# Nanobody substitutions against the S1 motif domain of polyribonucleotide nucleotidyltransferase

Target, from Magnetococcus marinus: GQVYEGKVVRITDFGAFVNILPNKDGLVHISQLANRRVQNVTDVVKEGDVVTVKVLDVDRQGRVKLTMK

Starting nanobody (VHH): EVQLVESGGGLVQPGGSLRLSCAASGGTDRYGIMGWFRQAPGKEREFVAAITTTWGITAYADSVKGRFTISADNSKNTAYLQMNSLKPEDTAVYYCAKLRTPYTYDWGQGTLVTVSS

Modelled complex:
């Protein structure tokens, strides 16, 4: 499947927002950051990191759910 | 090596519509992102719209939201830009783009859109 390279633009305690297109972000939920239990989002990523993601879902409002797994 | 061929540019009156097409051939489709940028005389090339071809996720510059619609036909490897309610400020050379690396696009040669009375 297709992958996307994105830049982490904001960290929250429930996940990381990743910019995948100009003016368009998606969310990597904390459960989707790694193939292990992750206690803190900042244990895996920080703002400015370039990460590889795949799309899990896009809702009716256009919100994009991403995974790093 | 990817080749991008734009079409659909031309002269149109303010308030009019045009539809741009961009056919892609060759290269890799790993990222599946196509888009449009534009460059007016004396200005830097600026982002207009992009689409992810598999999921249809779109993004637009604020200046074109509500007036322009990007779409893709995966069976033809083609992206489209429907431009409605055109303004003189939209006058530019429009370049099709396809993502080659995370930070680099391949570019077409451009198609001129002129919005004038």
């Amino acid at each position: 499947g297709q992958v996307y390279e994105g830049k982490v633009v904001r960290i929250t305690d429930f996940g990381a927002f990743v910019n995948i297109l100009p003016n368009k972000d998606g969310l990597v939920h904390i459960s989707q950051l790694a193939n292990r239990r992750v206690q803190n989002v900042t244990d895996v990523v920080k703002e400015g990191d370039v990460v590889t993601v795949k799309v899990l879902d896009v809702d009716r409002q256009g919100r994009v759910k991403l995974t790093m797994k | 090596e990817v080749q991008l061929v734009e079409s659909g540019g031309g002269l149109v009156q303010p308030g009019g519509s045009l539809r741009l097409s961009c056919a892609a051939s060759g290269g890799t489709d790993r990222y599946g992102i196509m888009g449009w940028f534009r460059q007016a005389p004396g200005k830097e090339r600026e982002f207009v719209a992009a689409i992810t071809t598999t999921w249809g996720i779109t993004a637009y510059a604020d200046s074109v939201k509500g007036r322009f619609t990007i779409s893709a036909d995966n069976s033809k490897n083609t992206a489209y830009l429907q431009m409605n309610s055109l303004k003189p400020e939209d006058t530019a050379v429009y370049y099709c783009a396809k993502l080659r690396t995370p930070y680099t696009y391949d570019w077409g040669q451009g198609t001129l859109v002129t919005v004038s009375s």

The site spans target strand residues, including Tyr4 to Lys7, Val50 and Val55 to Val58, and loop residues such as Gln2, Val3, Pro22 and Asn23. Numbering is sequential along each chain, not an antibody scheme. All structures and binding effects here are computed, and none is measured. Each step makes substitutions in the template, the best nanobody so far.

## Step 1: Ala59Ile/Pro102Leu/Tyr105Met

CDR2 Ala59 rests on target Leu21, while CDR3 Pro102 meets target Glu5 and Tyr105 grazes target Pro22. The variant scores far below the template. It has no reliable pose, though larger side chains at 59 and 102 may crowd the interface.

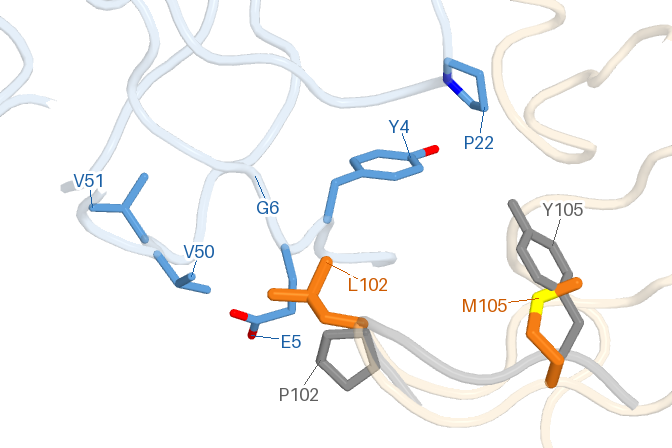
Pro102Leu/Tyr105Met near target Glu5 and Pro22, laid onto the template's pose, with old side chains gray, new ones orange and target residues blue. The close-ups each come from a single predicted structure, whose polar contacts are dashed; the text follows the consensus of the predictions, so the two can differ.

## Step 2: Ile33Leu/Thr58His/Tyr103Asn

CDR1 Ile33 lies against target Tyr4 and Leu21, Thr58 brushes target Leu21 and Lys24, and CDR3 Tyr103 covers target Val50. Predicted affinity decreases sharply. The placement is uncertain, but small, polar asparagine seems a poor cover for valine.

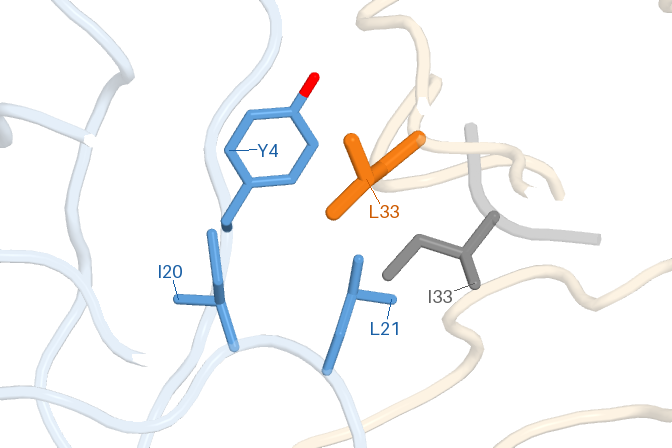
Ile33Leu beside target Tyr4, Ile20 and Leu21.

## Step 3: Asp29Ser/Gly32Ala/Ala50Glu

CDR1 Asp29 and Gly32 hardly reach target Gln2, and CDR2 Ala50 skims target Leu21. The combination is predicted to be very damaging. No dependable pose emerges; burying a charged glutamate beside leucine is one possible cost.

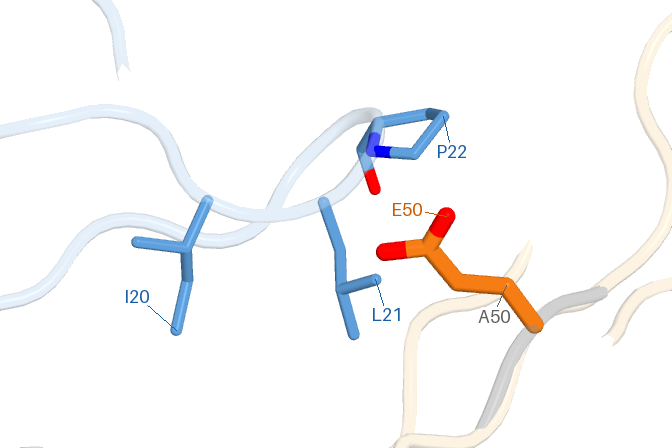
Ala50Glu near target Leu21 and Pro22, laid onto the template's pose.

## Step 4: Asp29Ala/Tyr31Thr/Ile33Tyr

Within CDR1, Asp29 grazes target Gln2, Tyr31 leans on target Glu5, and Ile33 meets target Tyr4 and Leu21. This variant ranks worse. Its contacts cannot be trusted, though tyrosine may be too bulky at 33.

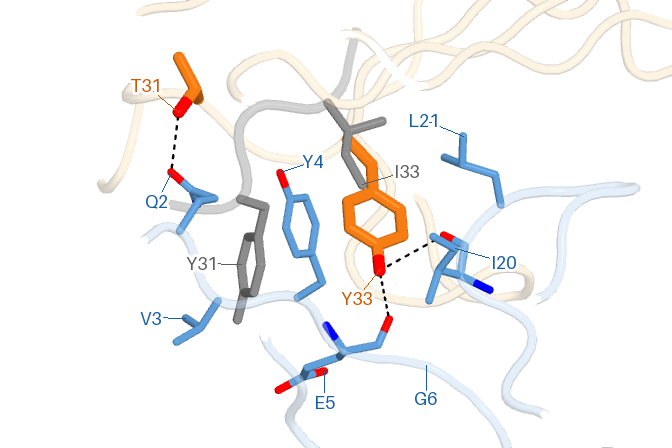
Tyr31Thr/Ile33Tyr near target Tyr4, Glu5 and Leu21.

## Step 5: Thr54Tyr/Ile57Leu

In CDR2, Thr54 hydrogen-bonds to target Gln2, and Ile57 sits among target Lys24, Val55, Val58 and Val64. The pair is predicted to bind much more weakly. With the pose unresolved, a lost hydrogen bond and altered hydrophobic fit are both candidates.

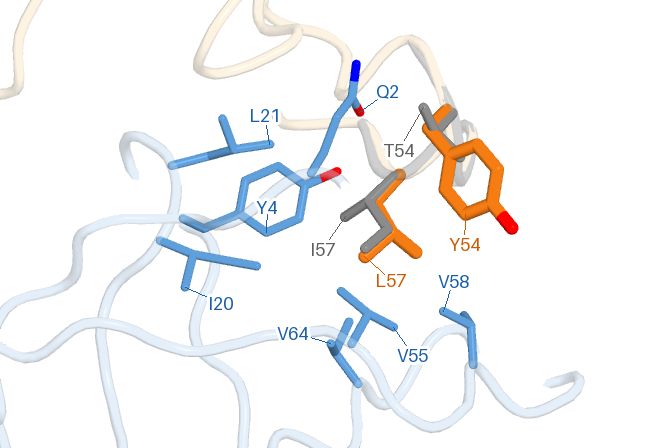
Thr54Tyr/Ile57Leu near target Gln2, Val55 and Val64, laid onto the template's pose.

## Step 6: Asp29His/Ile57Phe

Asp29 lies at the fringe by target Gln2, whereas Ile57 occupies the target's valine cluster. The result ranks far worse. The model cannot place it firmly; a rigid ring may not fit where isoleucine does.

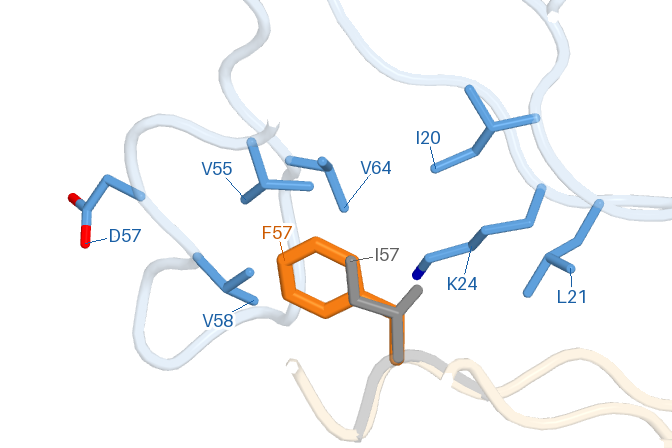
Ile57Phe near target Lys24, Val55, Val58 and Val64, laid onto the template's pose.

## Step 7: Trp55Phe/Ile57Leu

CDR2 Trp55 lies along target Val55, Leu56, Asp57 and Val58, with Ile57 on the same patch. Predicted affinity decreases. There is no trustworthy pose, but both substitutions stay hydrophobic, suggesting that size or shape matters here.

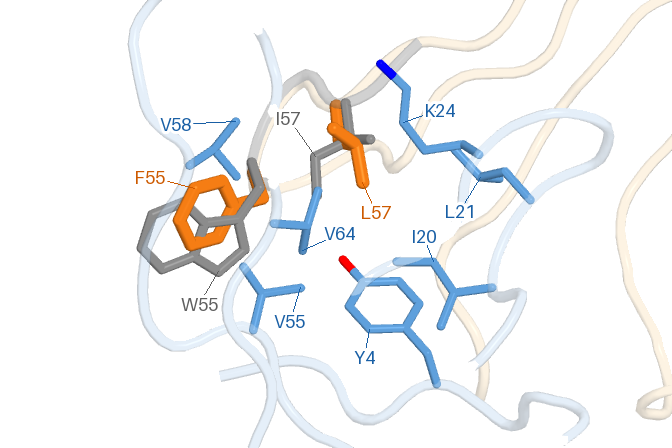
Trp55Phe/Ile57Leu beside target Val55, Val58 and Val64.

## Step 8: Tyr31Ile/Thr53Ser/Ile57Val

Tyr31 contacts target Glu5, Thr53 just reaches target Gln2, and Ile57 meets the target valines. The variant scores well below the template. Its binding mode is unclear, although each new side chain is smaller and may leave a gap.

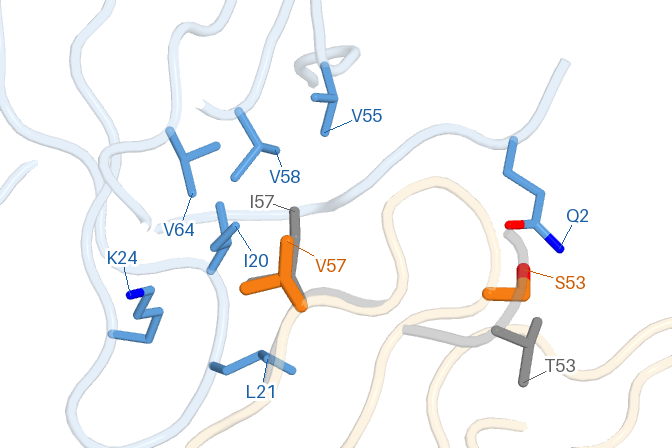
Thr53Ser/Ile57Val near target Gln2, Val55 and Val64, laid onto the template's pose.

## Step 9: Thr52Gly/Tyr103Leu

CDR2 Thr52 presses against target Tyr4 and Leu21, and Tyr103 against target Val50. Binding is predicted to be far weaker. No firm pose results; losing the threonine side chain or the aromatic ring could remove useful packing.

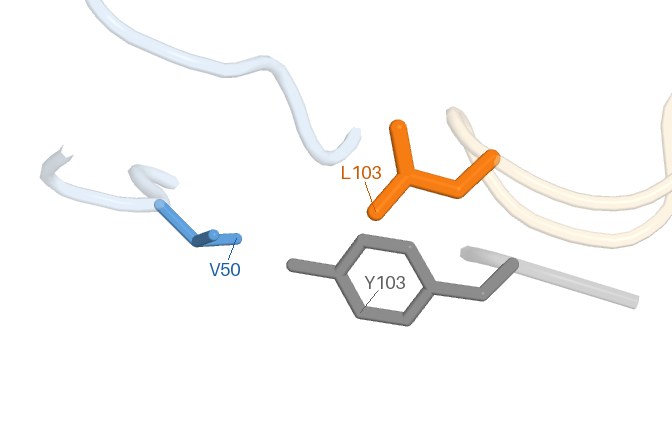
Tyr103Leu beside target Val50.

## Step 10: Ile33Phe/Thr53Ala/Thr54Val

Ile33 touches target Tyr4 and Leu21, while Thr53 grazes target Gln2 and Thr54 hydrogen-bonds to it. The set is predicted to be highly damaging. The geometry is uncertain, but both hydroxyls near the glutamine are gone, and phenylalanine may crowd position 33.

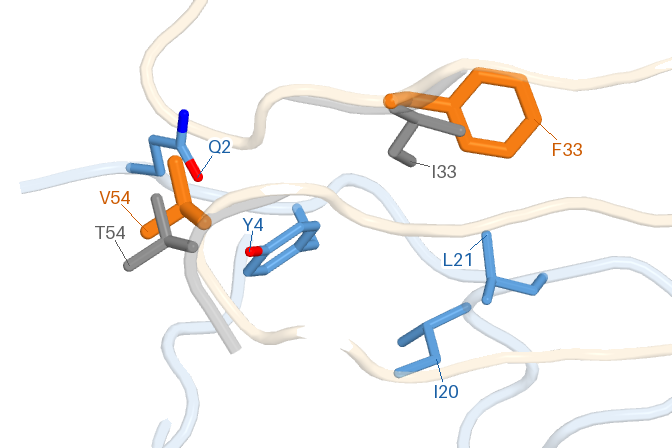
Ile33Phe/Thr54Val near target Gln2, Tyr4 and Leu21, laid onto the template's pose.

## Step 11: Ile57Gly/Thr58Val

Ile57 fills the space by the target valines, and Thr58 lightly touches target Leu21 and Lys24. Predicted affinity falls steeply. The variant lacks a credible pose, and glycine would presumably leave the hydrophobic patch uncovered.

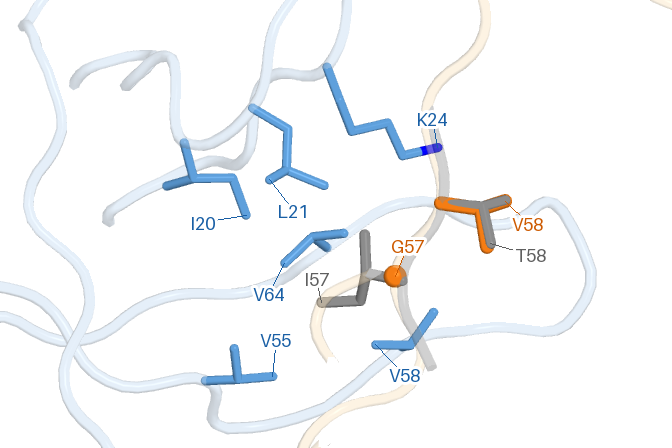
Ile57Gly/Thr58Val near target Leu21, Lys24 and Val55, laid onto the template's pose.

## Step 12: Thr54Tyr/Ile57Leu/Thr104Ala

Thr54 bonds to target Gln2 and Ile57 meets the target valines, while CDR3 Thr104 has no lasting contact. The variant scores below the template. The drop is smaller than in step 5, which differs only by Thr104Ala, but neither has a reliable pose to explain why.

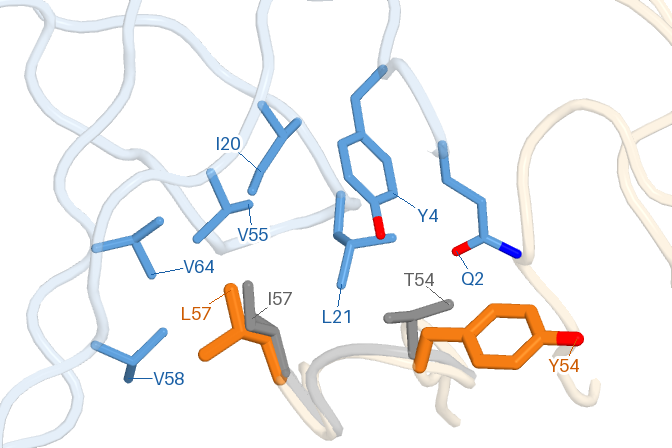
Thr54Tyr/Ile57Leu near target Gln2, Val58 and Val64, laid onto the template's pose.

## Step 13: Trp55Phe/Tyr103Asn

Trp55 covers target Val55 to Val58, and Tyr103 covers target Val50. The pair ranks worse. Its placement is doubtful, though reduced aromatic surface at two hydrophobic patches is a plausible cause.

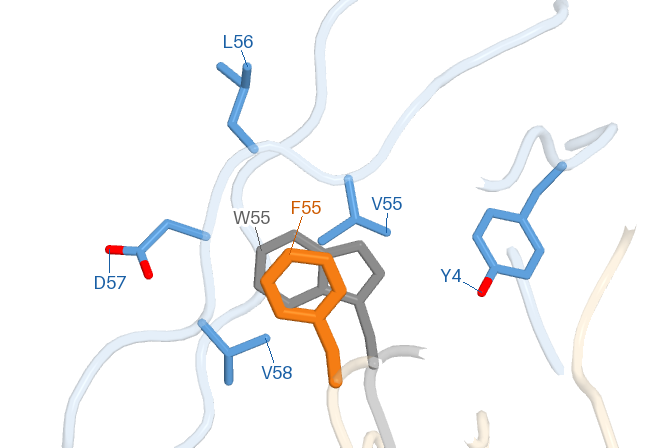
Trp55Phe beside target Val55, Leu56, Asp57 and Val58.

## Step 14: Gly32Arg/Leu99Gly/Tyr103Trp

Gly32 scarcely reaches target Gln2, CDR3 Leu99 has no persistent contact, and Tyr103 rests on target Val50. This variant is predicted to bind more tightly and becomes the template.

Arg32 lies against target Gln2 and Tyr4 and hydrogen-bonds to the backbone of target Val3. Trp103 spreads over target Gly6, Lys7 and Val50, while Gly99 makes no steady contact. Elsewhere, binder Phe47 gains target Asn23, Thr101 gains target Glu5, Pro102 trades target Glu5 for Ile20, and Ile33 loses target Tyr4. The added hydrogen bond and broader ring probably help, but the three substitutions are not separated.

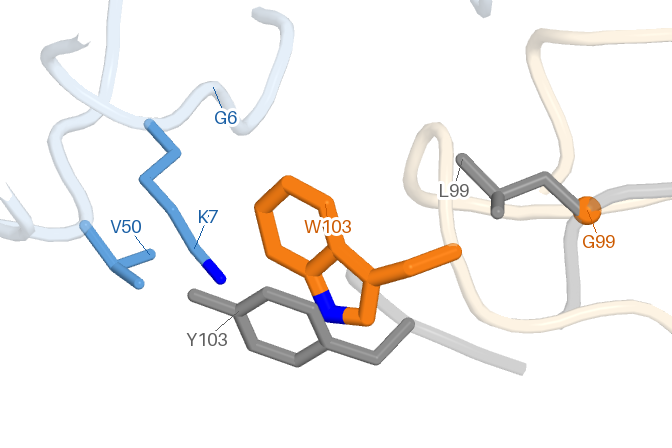
Leu99Gly/Tyr103Trp with target Gly6, Lys7 and Val50, the earlier binder laid onto the variant's pose.

## Step 15: Arg32Gly/Ile33Val/Ile57Leu

Arg32 engages target Gln2, Val3 and Tyr4, Ile33 touches target Leu21, and Ile57 meets target Lys24 and three valines. The variant ranks far worse. Gly32 only grazes target Gln2, and Leu57 keeps target Val58 and Val64 but loses Lys24 and Val55. These losses likely outweigh Val33 reaching target Tyr4 as well as Leu21.

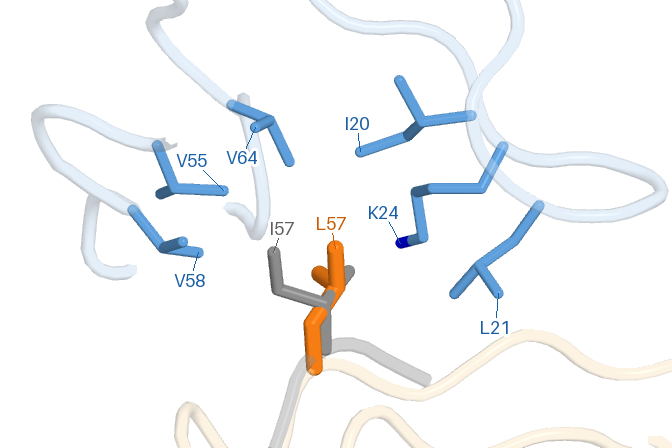
Ile57Leu beside target Lys24, Val55, Val58 and Val64.

## Step 16: Arg32Met/Trp103Ile

Arg32 bonds to the target Val3 backbone, and Trp103 spans target Gly6, Lys7 and Val50. Predicted affinity decreases. Met32 still lies on target Gln2 and Tyr4 but cannot donate the hydrogen bond, and Ile103 holds no stable contact. Either loss could be responsible.

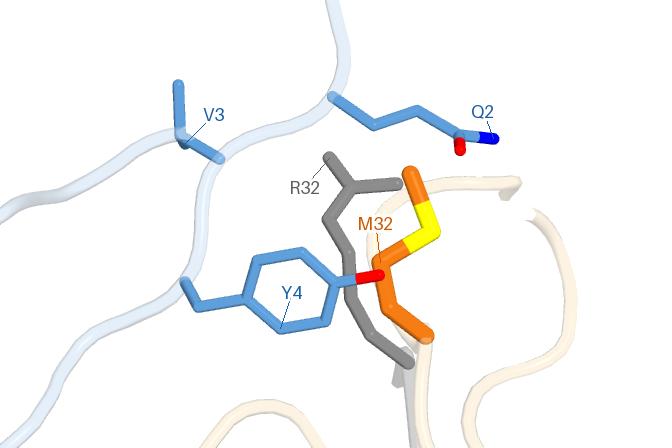
Arg32Met beside target Gln2, Val3 and Tyr4.

## Step 17: Ala50Gly/Pro102Ala

Ala50 brushes target Leu21 and Pro22, and Pro102 sits against target Asn19, Ile20 and Leu21. The pair is predicted to be advantageous and is carried forward as the template. Gly50 skims target Leu21, and Ala102 packs only on that same leucine. Fewer contacts do not explain the gain; smaller residues may relieve crowding, or removing proline may let CDR3 settle.

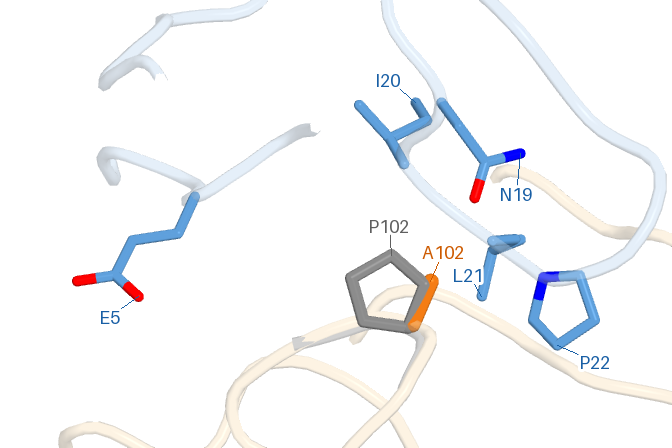
Pro102Ala beside target Asn19, Ile20 and Leu21.

## Step 18: Arg32Met/Thr58Phe

Arg32 packs on target Gln2 and Tyr4 and bonds to the Val3 backbone, while Thr58 grazes target Leu21 and Lys24. The variant scores below the template. Met32 keeps the packing without the bond, and Phe58 remains peripheral. Binder Thr54 gains hydrogen bonds to target Tyr4, and Ala59 reaches target Asn23, apparently without compensating. As in step 16, the missing arginine bond is a likely contributor.

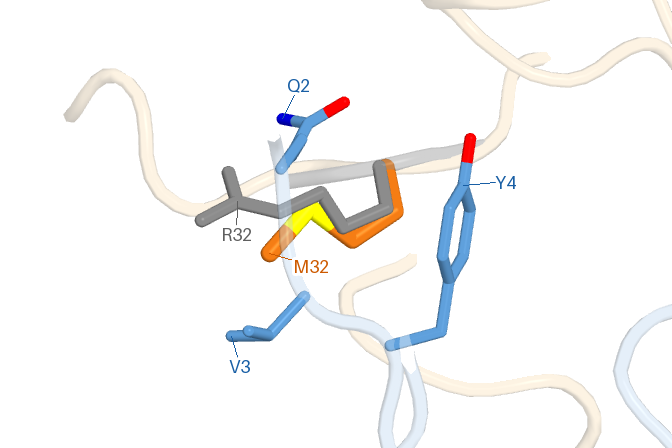
Arg32Met next to target Gln2, Val3 and Tyr4.

## Step 19: Trp55Phe/Trp103Asn

Trp55 lies along target Val55 to Val58, and Trp103 over target Gly6, Lys7 and Val50. This pair is predicted to bind far more weakly. Phe55 retains the same partners, but Asn103 has no steady contact. Binder Arg32 also loses its bond to target Val3, while Thr54 gains one to target Tyr4. The contacts point mainly to position 103, although Trp55Phe is never tested alone.

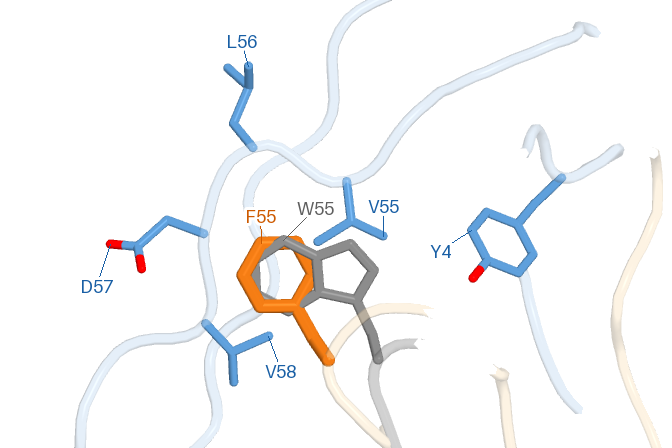
Trp55Phe along target Val55, Leu56, Asp57 and Val58.

## The resulting design

The best design comes from step 17 and carries Gly32Arg/Ala50Gly/Leu99Gly/Pro102Ala/Tyr103Trp. It ranks far better than the start, and its predicted interface is moderately confident.

Final nanobody: EVQLVESGGGLVQPGGSLRLSCAASGGTDRYRIMGWFRQAPGKEREFVAGITTTWGITAYADSVKGRFTISADNSKNTAYLQMNSLKPEDTAVYYCAKGRTAWTYDWGQGTLVTVSS

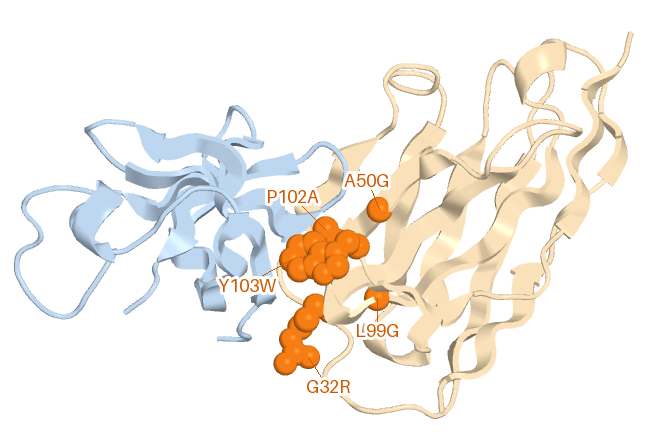
The whole final complex, with the target pale blue, the binder pale orange and side chains that differ from the start as orange spheres.

## What the target wants from a binder

Every step combines substitutions, so preferences at single positions are inferences. The predictions favor a long hydrogen-bond donor, arginine, at binder position 32 to reach the target Val3 backbone, and a broad aromatic, tryptophan, at 103 over target Gly6, Lys7 and Val50. They also favor keeping Trp55 and the branched Ile57 on the target's valine-rich patch.

Around target Leu21, the modelled fit uses modest side chains at binder Ile33, Thr52 and Ala59, with small residues at Gly50 and Ala102. Binder Thr53 and Thr54 offer hydrogen bonds to target Gln2. In the framework, Phe47 rests on target Pro22 and Asn23, and Tyr60 forms a backbone hydrogen bond with that asparagine.

The predictions argue against nonaromatic residues at 103, glycine or methionine in place of Arg32, and added bulk or charge near target Leu21. They also discourage replacing Ile57, since every variant with leucine, valine, phenylalanine or glycine there ranks worse.